User: A tryptophan on a helix of this cyanobacterial gamma-glutamylcyclotransferase sits among several side chains of an antibody Fv. Here are the sequences, with each chain numbered sequentially.

Target: MRVFVYGTLKPGERFHQSYCADRLTSAQPAIARGQLFHLSLCGYPAMIVGDRQVRGFLLSFTEPSILSNLDWLEDYDPNSSPELNDYNRQEIEVFDTDGNSLGQAWAYIMNPERVRANGGIDLIDGWWEGNKY

Starting Fv: VH: EVKLVESGGGLVQPGGSLKLSCATSGFTLSRSNMYWVRQNSEKRLEWVAFIKPGPSSIFYADIVKGRFTISRDNAKNTLYLQMSRLKSEDTAMYYCTRYDKSLDSETLELNLKGDWGQGTLVTVSA VL: DIQMTQTTSSLSASLGDRVTISCRASQDIKNPLNWYQQKPDGTVKLLIFYASSRASGVPSRFSGSGSGTDYSLTISNLEQEDIATYFCQQDRTRPYTFGGGTKLEIL

Predicted complex (target, then binder):
Amino acid sequence: MRVFVYGTLKPGERFHQSYCADRLTSAQPAIARGQLFHLSLCGYPAMIVGDRQVRGFLLSFTEPSILSNLDWLEDYDPNSSPELNDYNRQEIEVFDTDGNSLGQAWAYIMNPERVRANGGIDLIDGWWEGNKY
Amino acid sequence: EVKLVESGGGLVQPGGSLKLSCATSGFTLSRSNMYWVRQNSEKRLEWVAFIKPGPSSIFYADIVKGRFTISRDNAKNTLYLQMSRLKSEDTAMYYCTRYDKSLDSETLELNLKGDWGQGTLVTVSA
Amino acid sequence: DIQMTQTTSSLSASLGDRVTISCRASQDIKNPLNWYQQKPDGTVKLLIFYASSRASGVPSRFSGSGSGTDYSLTISNLEQEDIATYFCQQDRTRPYTFGGGTKLEIL
Repeated sequence: MRVFVYGTLKPGERFHQSYCADRLTSAQPAIARGQLFHLSLCGYPAMIVGDRQVRGFLLSFTEPSILSNLDWLEDYDPNSSPELNDYNRQEIEVFDTDGNSLGQAWAYIMNPERVRANGGIDLIDGWWEGNKY
Repeated sequence: EVKLVESGGGLVQPGGSLKLSCATSGFTLSRSNMYWVRQNSEKRLEWVAFIKPGPSSIFYADIVKGRFTISRDNAKNTLYLQMSRLKSEDTAMYYCTRYDKSLDSETLELNLKGDWGQGTLVTVSA
Repeated sequence: DIQMTQTTSSLSASLGDRVTISCRASQDIKNPLNWYQQKPDGTVKLLIFYASSRASGVPSRFSGSGSGTDYSLTISNLEQEDIATYFCQQDRTRPYTFGGGTKLEIL
């Protein structure tokens, strides 16, 4: 089970050690297609569907149950209508830093209208740092 | 120290209106998930409404949808529940609650901040 | 909606006992389950979240367990201050529903 992370779950960010570090089989730099924002009204990032580059990490786990833990942490309700969730989990293609496909991974994606409503600040370089905000 | 103090409860006739307030301190209201939860005379707990950070994430229980409005004033650190068209089944103790998942800064463990206020009683009676 | 059932509405015990309070979900909730303590004065405190994690400041004599549909709160070495009503709540799926409560009493 593999997850693309771009925010608080990245290595060196706030929640990585608590949720990720003891359960990983690998972590590698990765790129996904999309657009990345800092949500000024919320204090955390969001990725939307798009054509630019979002820089993050591909995390691999041995236990498929970690996905339920991440859903809880991200406050994603799989039984809600998607418009009621802040984030919705979907599979996306991820790439290594050389542009080679690494295949599909799970990611938490926000609706663009919700990003705007939450004061989204465009992160043009596709990289979020928790200590910057 | 986190504090949640509800007020504005009272006796009201069916069809009436009340506005509940929850004064908050010890945390950043604008970045918190906040709920109203009620407990009826049979001691049954049910959530009523919640509001997430930012202006776009408000959710209501079906039985109050269209009659109740949750809101907050971040400058005053106050959460509100505007209740209208009240029914006898709305009689309950109303609690303001915090529901934030966070990393504990001292232990570095995941935590749930689930603070509750003392409640304010709403009685809907003819 | 996910129904949460606490079939035991009242439980009697003595100081120093080990007691177990049960909670069943109407479907697999995969661990998002919280336990709350409501004192007789109405004060409510979070004890356990995510089935087994203790909230900050909660004594180690409180422990949570379970998975799937079946969850339990265990109080070891019962103390006078533990006399309360205990509620479970699932936070897997909105609406986040509560059990009916289990009142713990001394006989």

What surrounds that tryptophan?

Model: The target's Trp72 meets heavy-chain Lys101 and Leu110 and light-chain Pro32, Phe49, Tyr50 and Asp91. Nearby, the target's acidic Asp75, Asp77 and Asp86 pair with basic antibody residues. All structures and effects here come from computer prediction, and nothing is measured in a lab.

User: What does heavy-chain L103V do in CDR-H3?

Model: Computed binding stays about level. Leucine lies against the target's Arg14 and Phe15, while the shorter valine keeps only Phe15, so the Arg14 contact seems dispensable. The starting design stays.

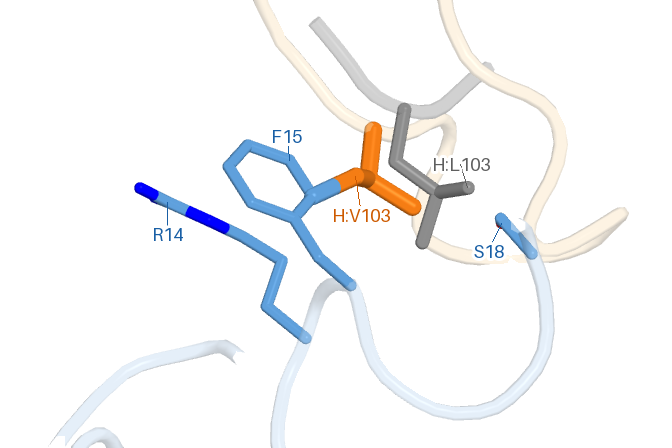
Heavy-chain L103V beside the target's Arg14, Phe15 and Ser18, with the old side chain gray, the new one orange and target residues blue. Here and below, any dashes link polar atoms that lie close in one sampled model; the text goes by what most predictions agree on, which may be fewer bonds.

User: What about L103V together with heavy-chain L108N and light-chain D91F?

Model: This mutant is expected to be a stronger binder and becomes the best design so far. Val103 again touches the target's Phe15. Heavy-chain 108 trades a backbone hydrogen bond to the target's Ser18 for contact with Gln17. Light-chain 91, in CDR-L3, gives up its hydrogen bond to Trp72 and only grazes it, while heavy-chain Tyr99 gains such a bond. This comparison cannot divide the credit among the substitutions.

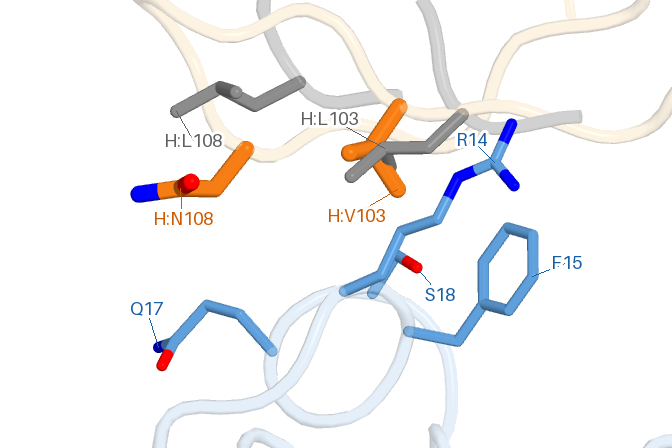
Heavy-chain L103V and L108N with the target's Arg14, Phe15, Gln17 and Ser18.

User: Building on that, what about light-chain T93S in CDR-L3?

Model: Computed binding goes up, and the substitution is kept. Threonine rests against the target's Asp77, whereas serine hydrogen-bonds to Asp77 and Asn79. Losing the methyl may let the hydroxyl fit this polar loop better.

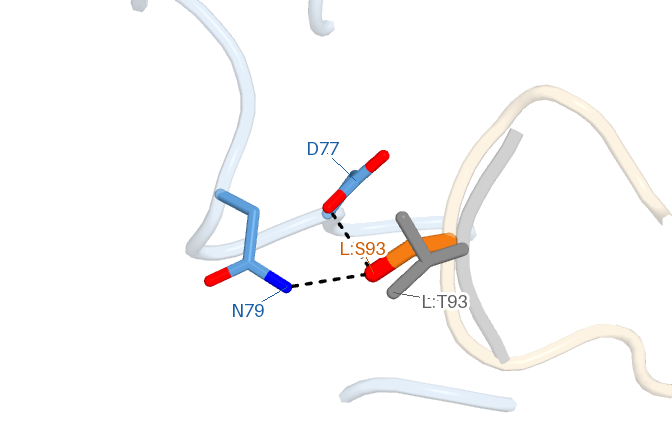
Light-chain T93S with the target's Asp77 and Asn79.

User: And heavy-chain S102P in CDR-H3?

Model: Predicted affinity hardly moves, so serine stays. It only brushes the target's Arg14 and Phe15. The proline mutant adds a backbone hydrogen bond to the target's Tyr19 but loses the Tyr99 bond to Trp72, among other shifts that may cancel.

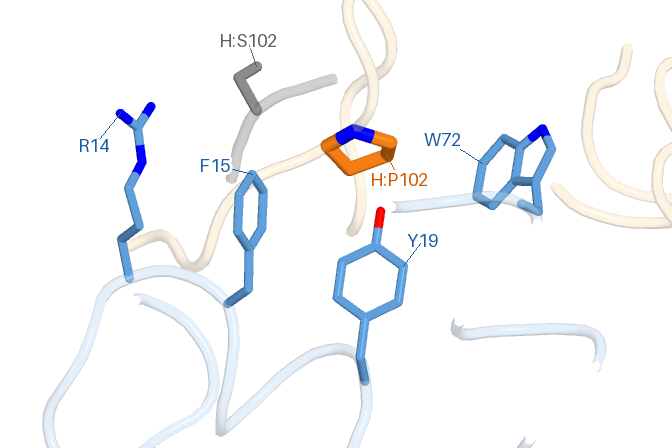
Heavy-chain S102P with the target's Arg14, Phe15, Tyr19 and Trp72.

User: How does heavy-chain I58P fare in CDR-H2?

Model: It is predicted to destabilize the complex and is dropped. Neither residue has lasting contact with the target, but neighboring heavy-chain Ser56 and Ser57 lose hydrogen bonds to the target's Arg114 and Asp86, respectively. Proline's constrained backbone may distort the loop.

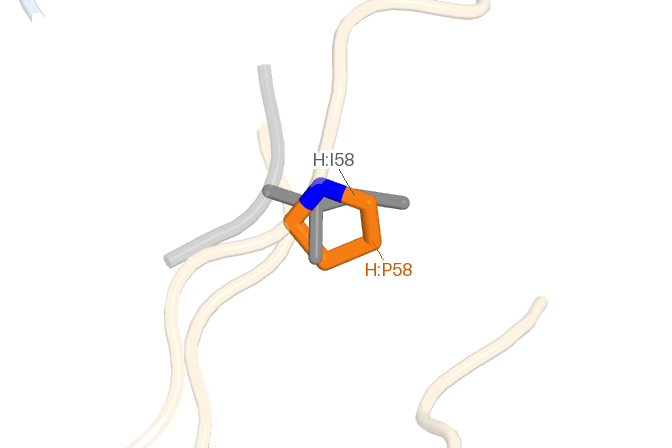
Heavy-chain I58P, with no target residue close enough to draw.

User: Next door, what does heavy-chain S57A do?

Model: It is expected to enhance affinity, and it joins the best design so far. Serine's hydrogen bonds to the target's Asp86 and Arg114 give way to simple contact with Asp86. Meanwhile, heavy-chain Lys52 gains contact with Asp86, Pro53 meets the target's Tyr44, and the Pro55 backbone bonds to the target's Asn118. Better seating of the loop may outweigh the lost hydroxyl.

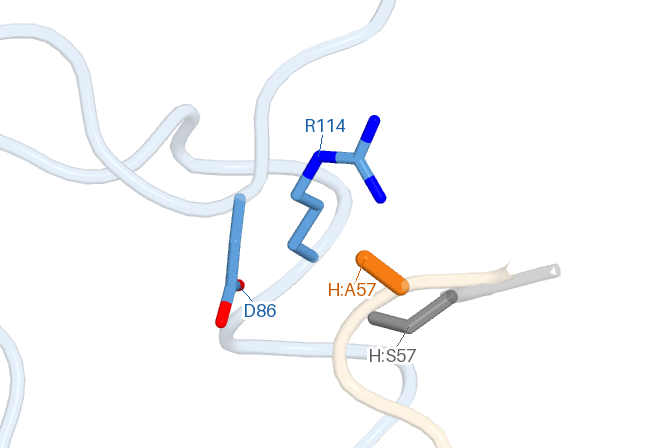
Heavy-chain S57A with the target's Asp86 and Arg114.

User: What happens with heavy-chain S102A?

Model: The effect is computed to be neutral, and it is not adopted. Serine skims the target's Phe15 and alanine skims Arg14 and Phe15, suggesting the hydroxyl contributes little.

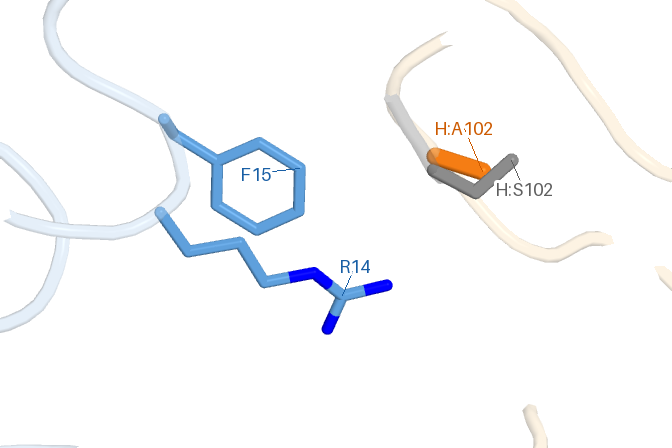
Heavy-chain S102A with the target's Arg14 and Phe15.

User: And a larger residue there, heavy-chain S102Y?

Model: Computed binding is essentially unchanged, so serine remains. Even tyrosine only grazes the target's Phe15. This position seems tolerant because it lies at the edge of the interface.

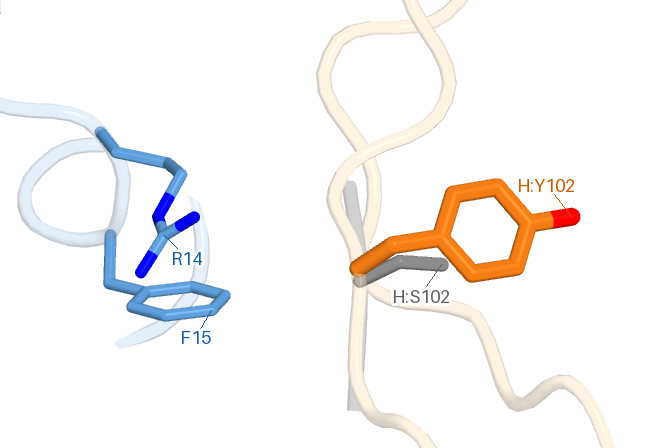
Heavy-chain S102Y with the target's Arg14 and Phe15.

User: What about heavy-chain G54L in CDR-H2?

Model: The mutant is expected to be a much weaker binder and is set aside. Glycine lightly touches the target's Leu41, Cys42 and Asn118, and leucine retains only Asn118. Heavy-chain Arg31 also loses the target's Cys42 and Gly43. The loop may need glycine's small size or backbone freedom.

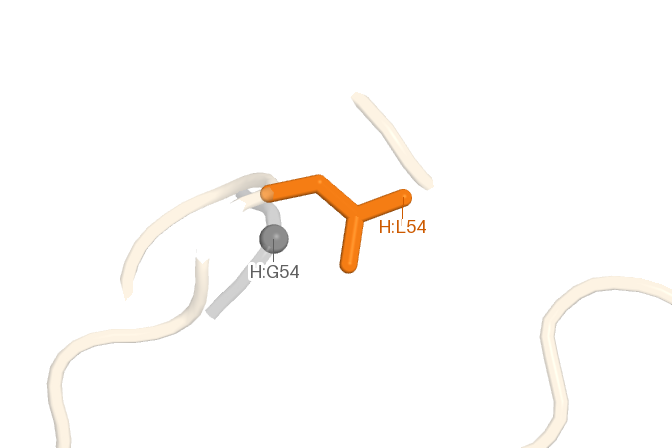
Heavy-chain G54L, with the old binder laid onto the new pose and no target residue close enough to draw.

User: How about heavy-chain P55D?

Model: Computed binding goes down sharply, so proline stays. Its backbone bonds to the target's Asn118, whereas aspartate finds no stable partner. Heavy-chain Ser56 also loses its bond to the target's Tyr44, and Ala57 leaves Asp86. Proline probably helps hold the loop's shape.

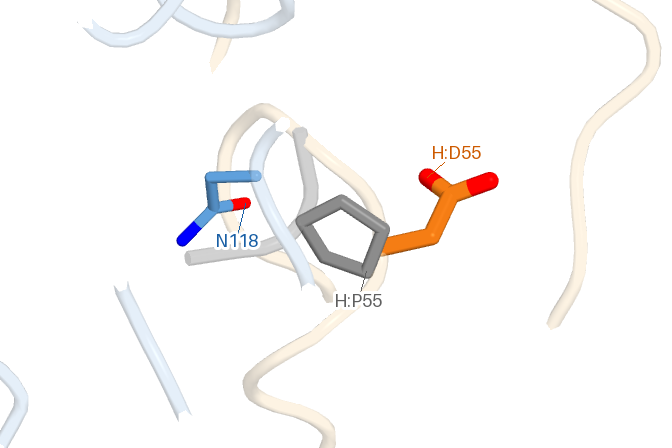
Heavy-chain P55D with the target's Asn118.

User: What does aspartate do one position earlier, as heavy-chain G54D?

Model: It is computed to be strongly unfavorable and is discarded. Aspartate replaces glycine's light contacts with a salt bridge to the target's Arg114, but heavy-chain Pro53 and Ser56 lose interactions with Tyr44, and Pro55 loses its Asn118 bond. Both greasy and charged replacements fare badly, which points to loop geometry.

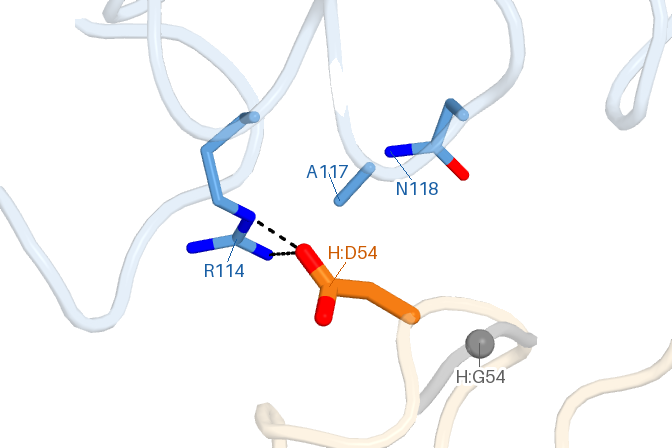
Heavy-chain G54D with the target's Arg114, Ala117 and Asn118, the old binder laid onto the new pose.

User: What if light-chain F91D restores the original aspartate?

Model: That is expected to reduce affinity, so phenylalanine is retained. Aspartate regains its hydrogen bond to the target's Trp72, but heavy-chain Tyr99 loses both its bond and its packing there. Phenylalanine hardly reaches Trp72, so it may help indirectly by positioning Tyr99.

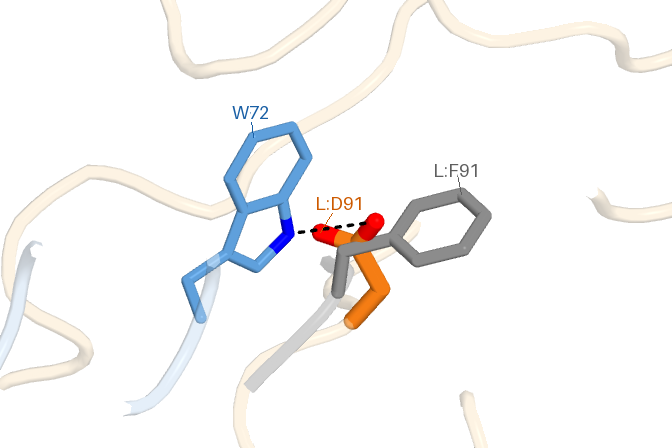
Light-chain F91D with the target's Trp72.

User: How does heavy-chain I58P behave now that Ala57 is present?

Model: It is predicted to destabilize the complex greatly and is again dropped. Position 58 still has no lasting target contact, yet heavy-chain Pro53 leaves the target's Tyr44 and Pro55 loses its Asn118 bond. As before, the cost seems to pass through the loop.

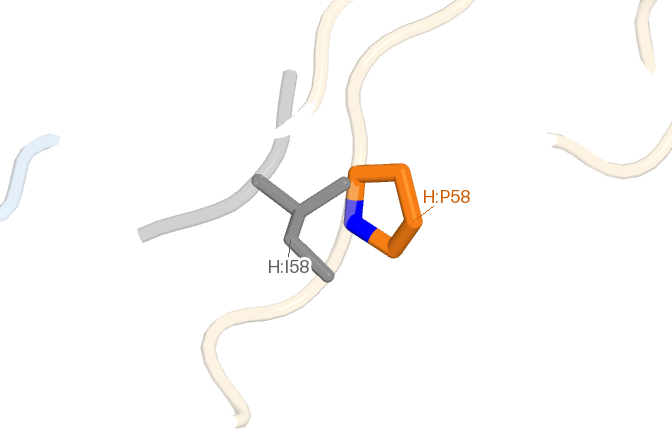
Heavy-chain I58P, with no target residue near enough to show.

User: And heavy-chain S56V in the same loop?

Model: Expected affinity is about the same, and serine stays. It hydrogen-bonds to the target's Tyr44 and Asp86 and, through its backbone, Arg114. Valine instead nestles against Arg114 and Ala117, so nonpolar contact apparently compensates.

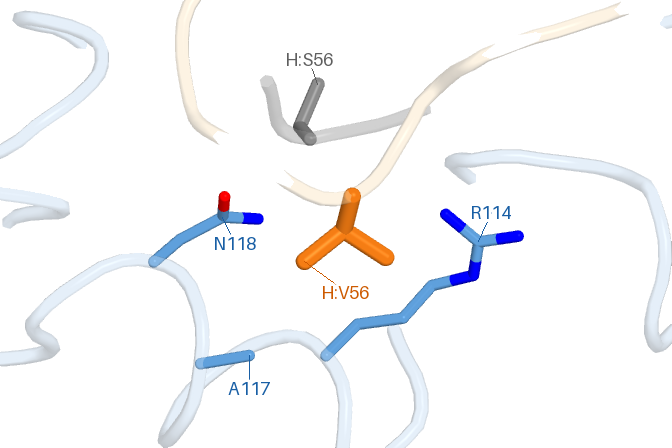
Heavy-chain S56V with the target's Arg114, Ala117 and Asn118, the old binder laid onto the new pose.

User: What does light-chain F49L do in the framework?

Model: Computed binding drops steeply, and phenylalanine is kept. Its ring lies against the target's Trp72, which leucine scarcely reaches. Heavy-chain Lys101 also loses its bond to the target's Leu73 backbone. Hydrophobicity alone seems insufficient without the broad aromatic surface.

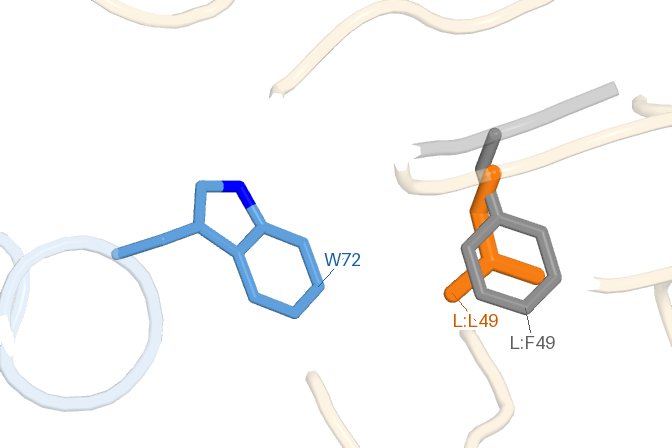
Light-chain F49L with the target's Trp72.

User: What about heavy-chain G54L combined with light-chain P32T and F91D?

Model: This mutant is expected to be a far weaker binder and is not kept. The antibody shifts on the target, with heavy-chain Leu54 brushing Arg114, Ala117 and Asn118 and no longer Leu41 or Cys42. Light-chain Thr32, in CDR-L1, touches Trp72 as proline does, and Asp91 bonds to it again. G54L and F91D are each computed to be unfavorable alone, so the effect of P32T remains unknown.

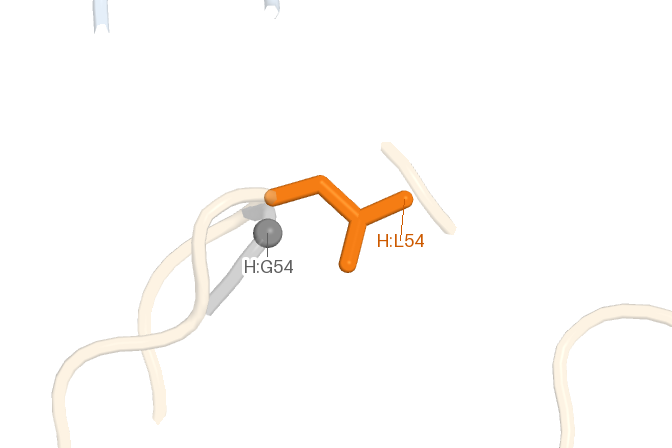
Heavy-chain G54L, with the old binder overlaid on the new pose and no target residue close enough to draw.

User: Which design is best overall?

Model: The one with heavy-chain S57A, L103V and L108N and light-chain D91F and T93S. It is predicted to bind far more strongly than the start, with a confidently modelled interface.

Final Fv: VH: EVKLVESGGGLVQPGGSLKLSCATSGFTLSRSNMYWVRQNSEKRLEWVAFIKPGPSAIFYADIVKGRFTISRDNAKNTLYLQMSRLKSEDTAMYYCTRYDKSVDSETNELNLKGDWGQGTLVTVSA VL: DIQMTQTTSSLSASLGDRVTISCRASQDIKNPLNWYQQKPDGTVKLLIFYASSRASGVPSRFSGSGSGTDYSLTISNLEQEDIATYFCQQFRSRPYTFGGGTKLEIL

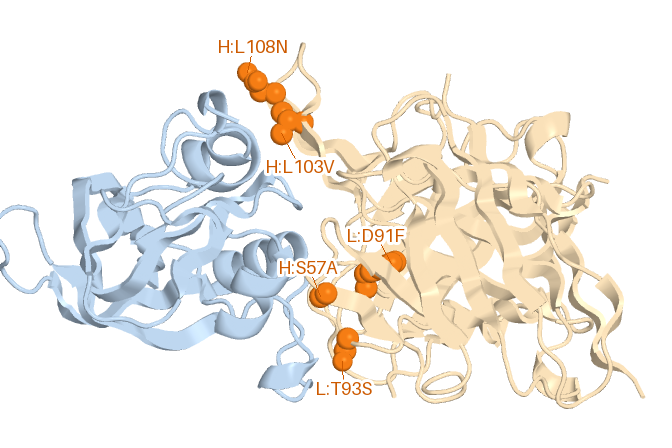
The whole final complex, with the target pale blue, the binder pale orange and side chains that differ from the start as orange spheres.

User: What does this target want from a binder?

Model: The predictions favor enclosing its Trp72 with aromatic and nonpolar side chains, including light-chain Phe49 and Tyr50 and heavy-chain Tyr99 and Leu110, apparently supported by light-chain Phe91. Its acidic Asp75 and Asp86 are met by heavy-chain Lys52, with Lys101 also at Asp75, though neither lysine is varied here. Its Asp77 and Asn79 suit a small hydroxyl at light-chain 93.

Near its Tyr44 and Asn118, the predictions favor a CDR-H2 with Gly54, Pro55 and Ala57. Heavy-chain 56, 102 and 103 tolerate the alternatives tried. They disfavor leucine or aspartate at heavy-chain 54, aspartate at 55 and proline at 58, as well as leucine at light-chain 49 and aspartate at 91. A new salt bridge or hydrogen bond seems a poor trade when it unsettles the contacts around it.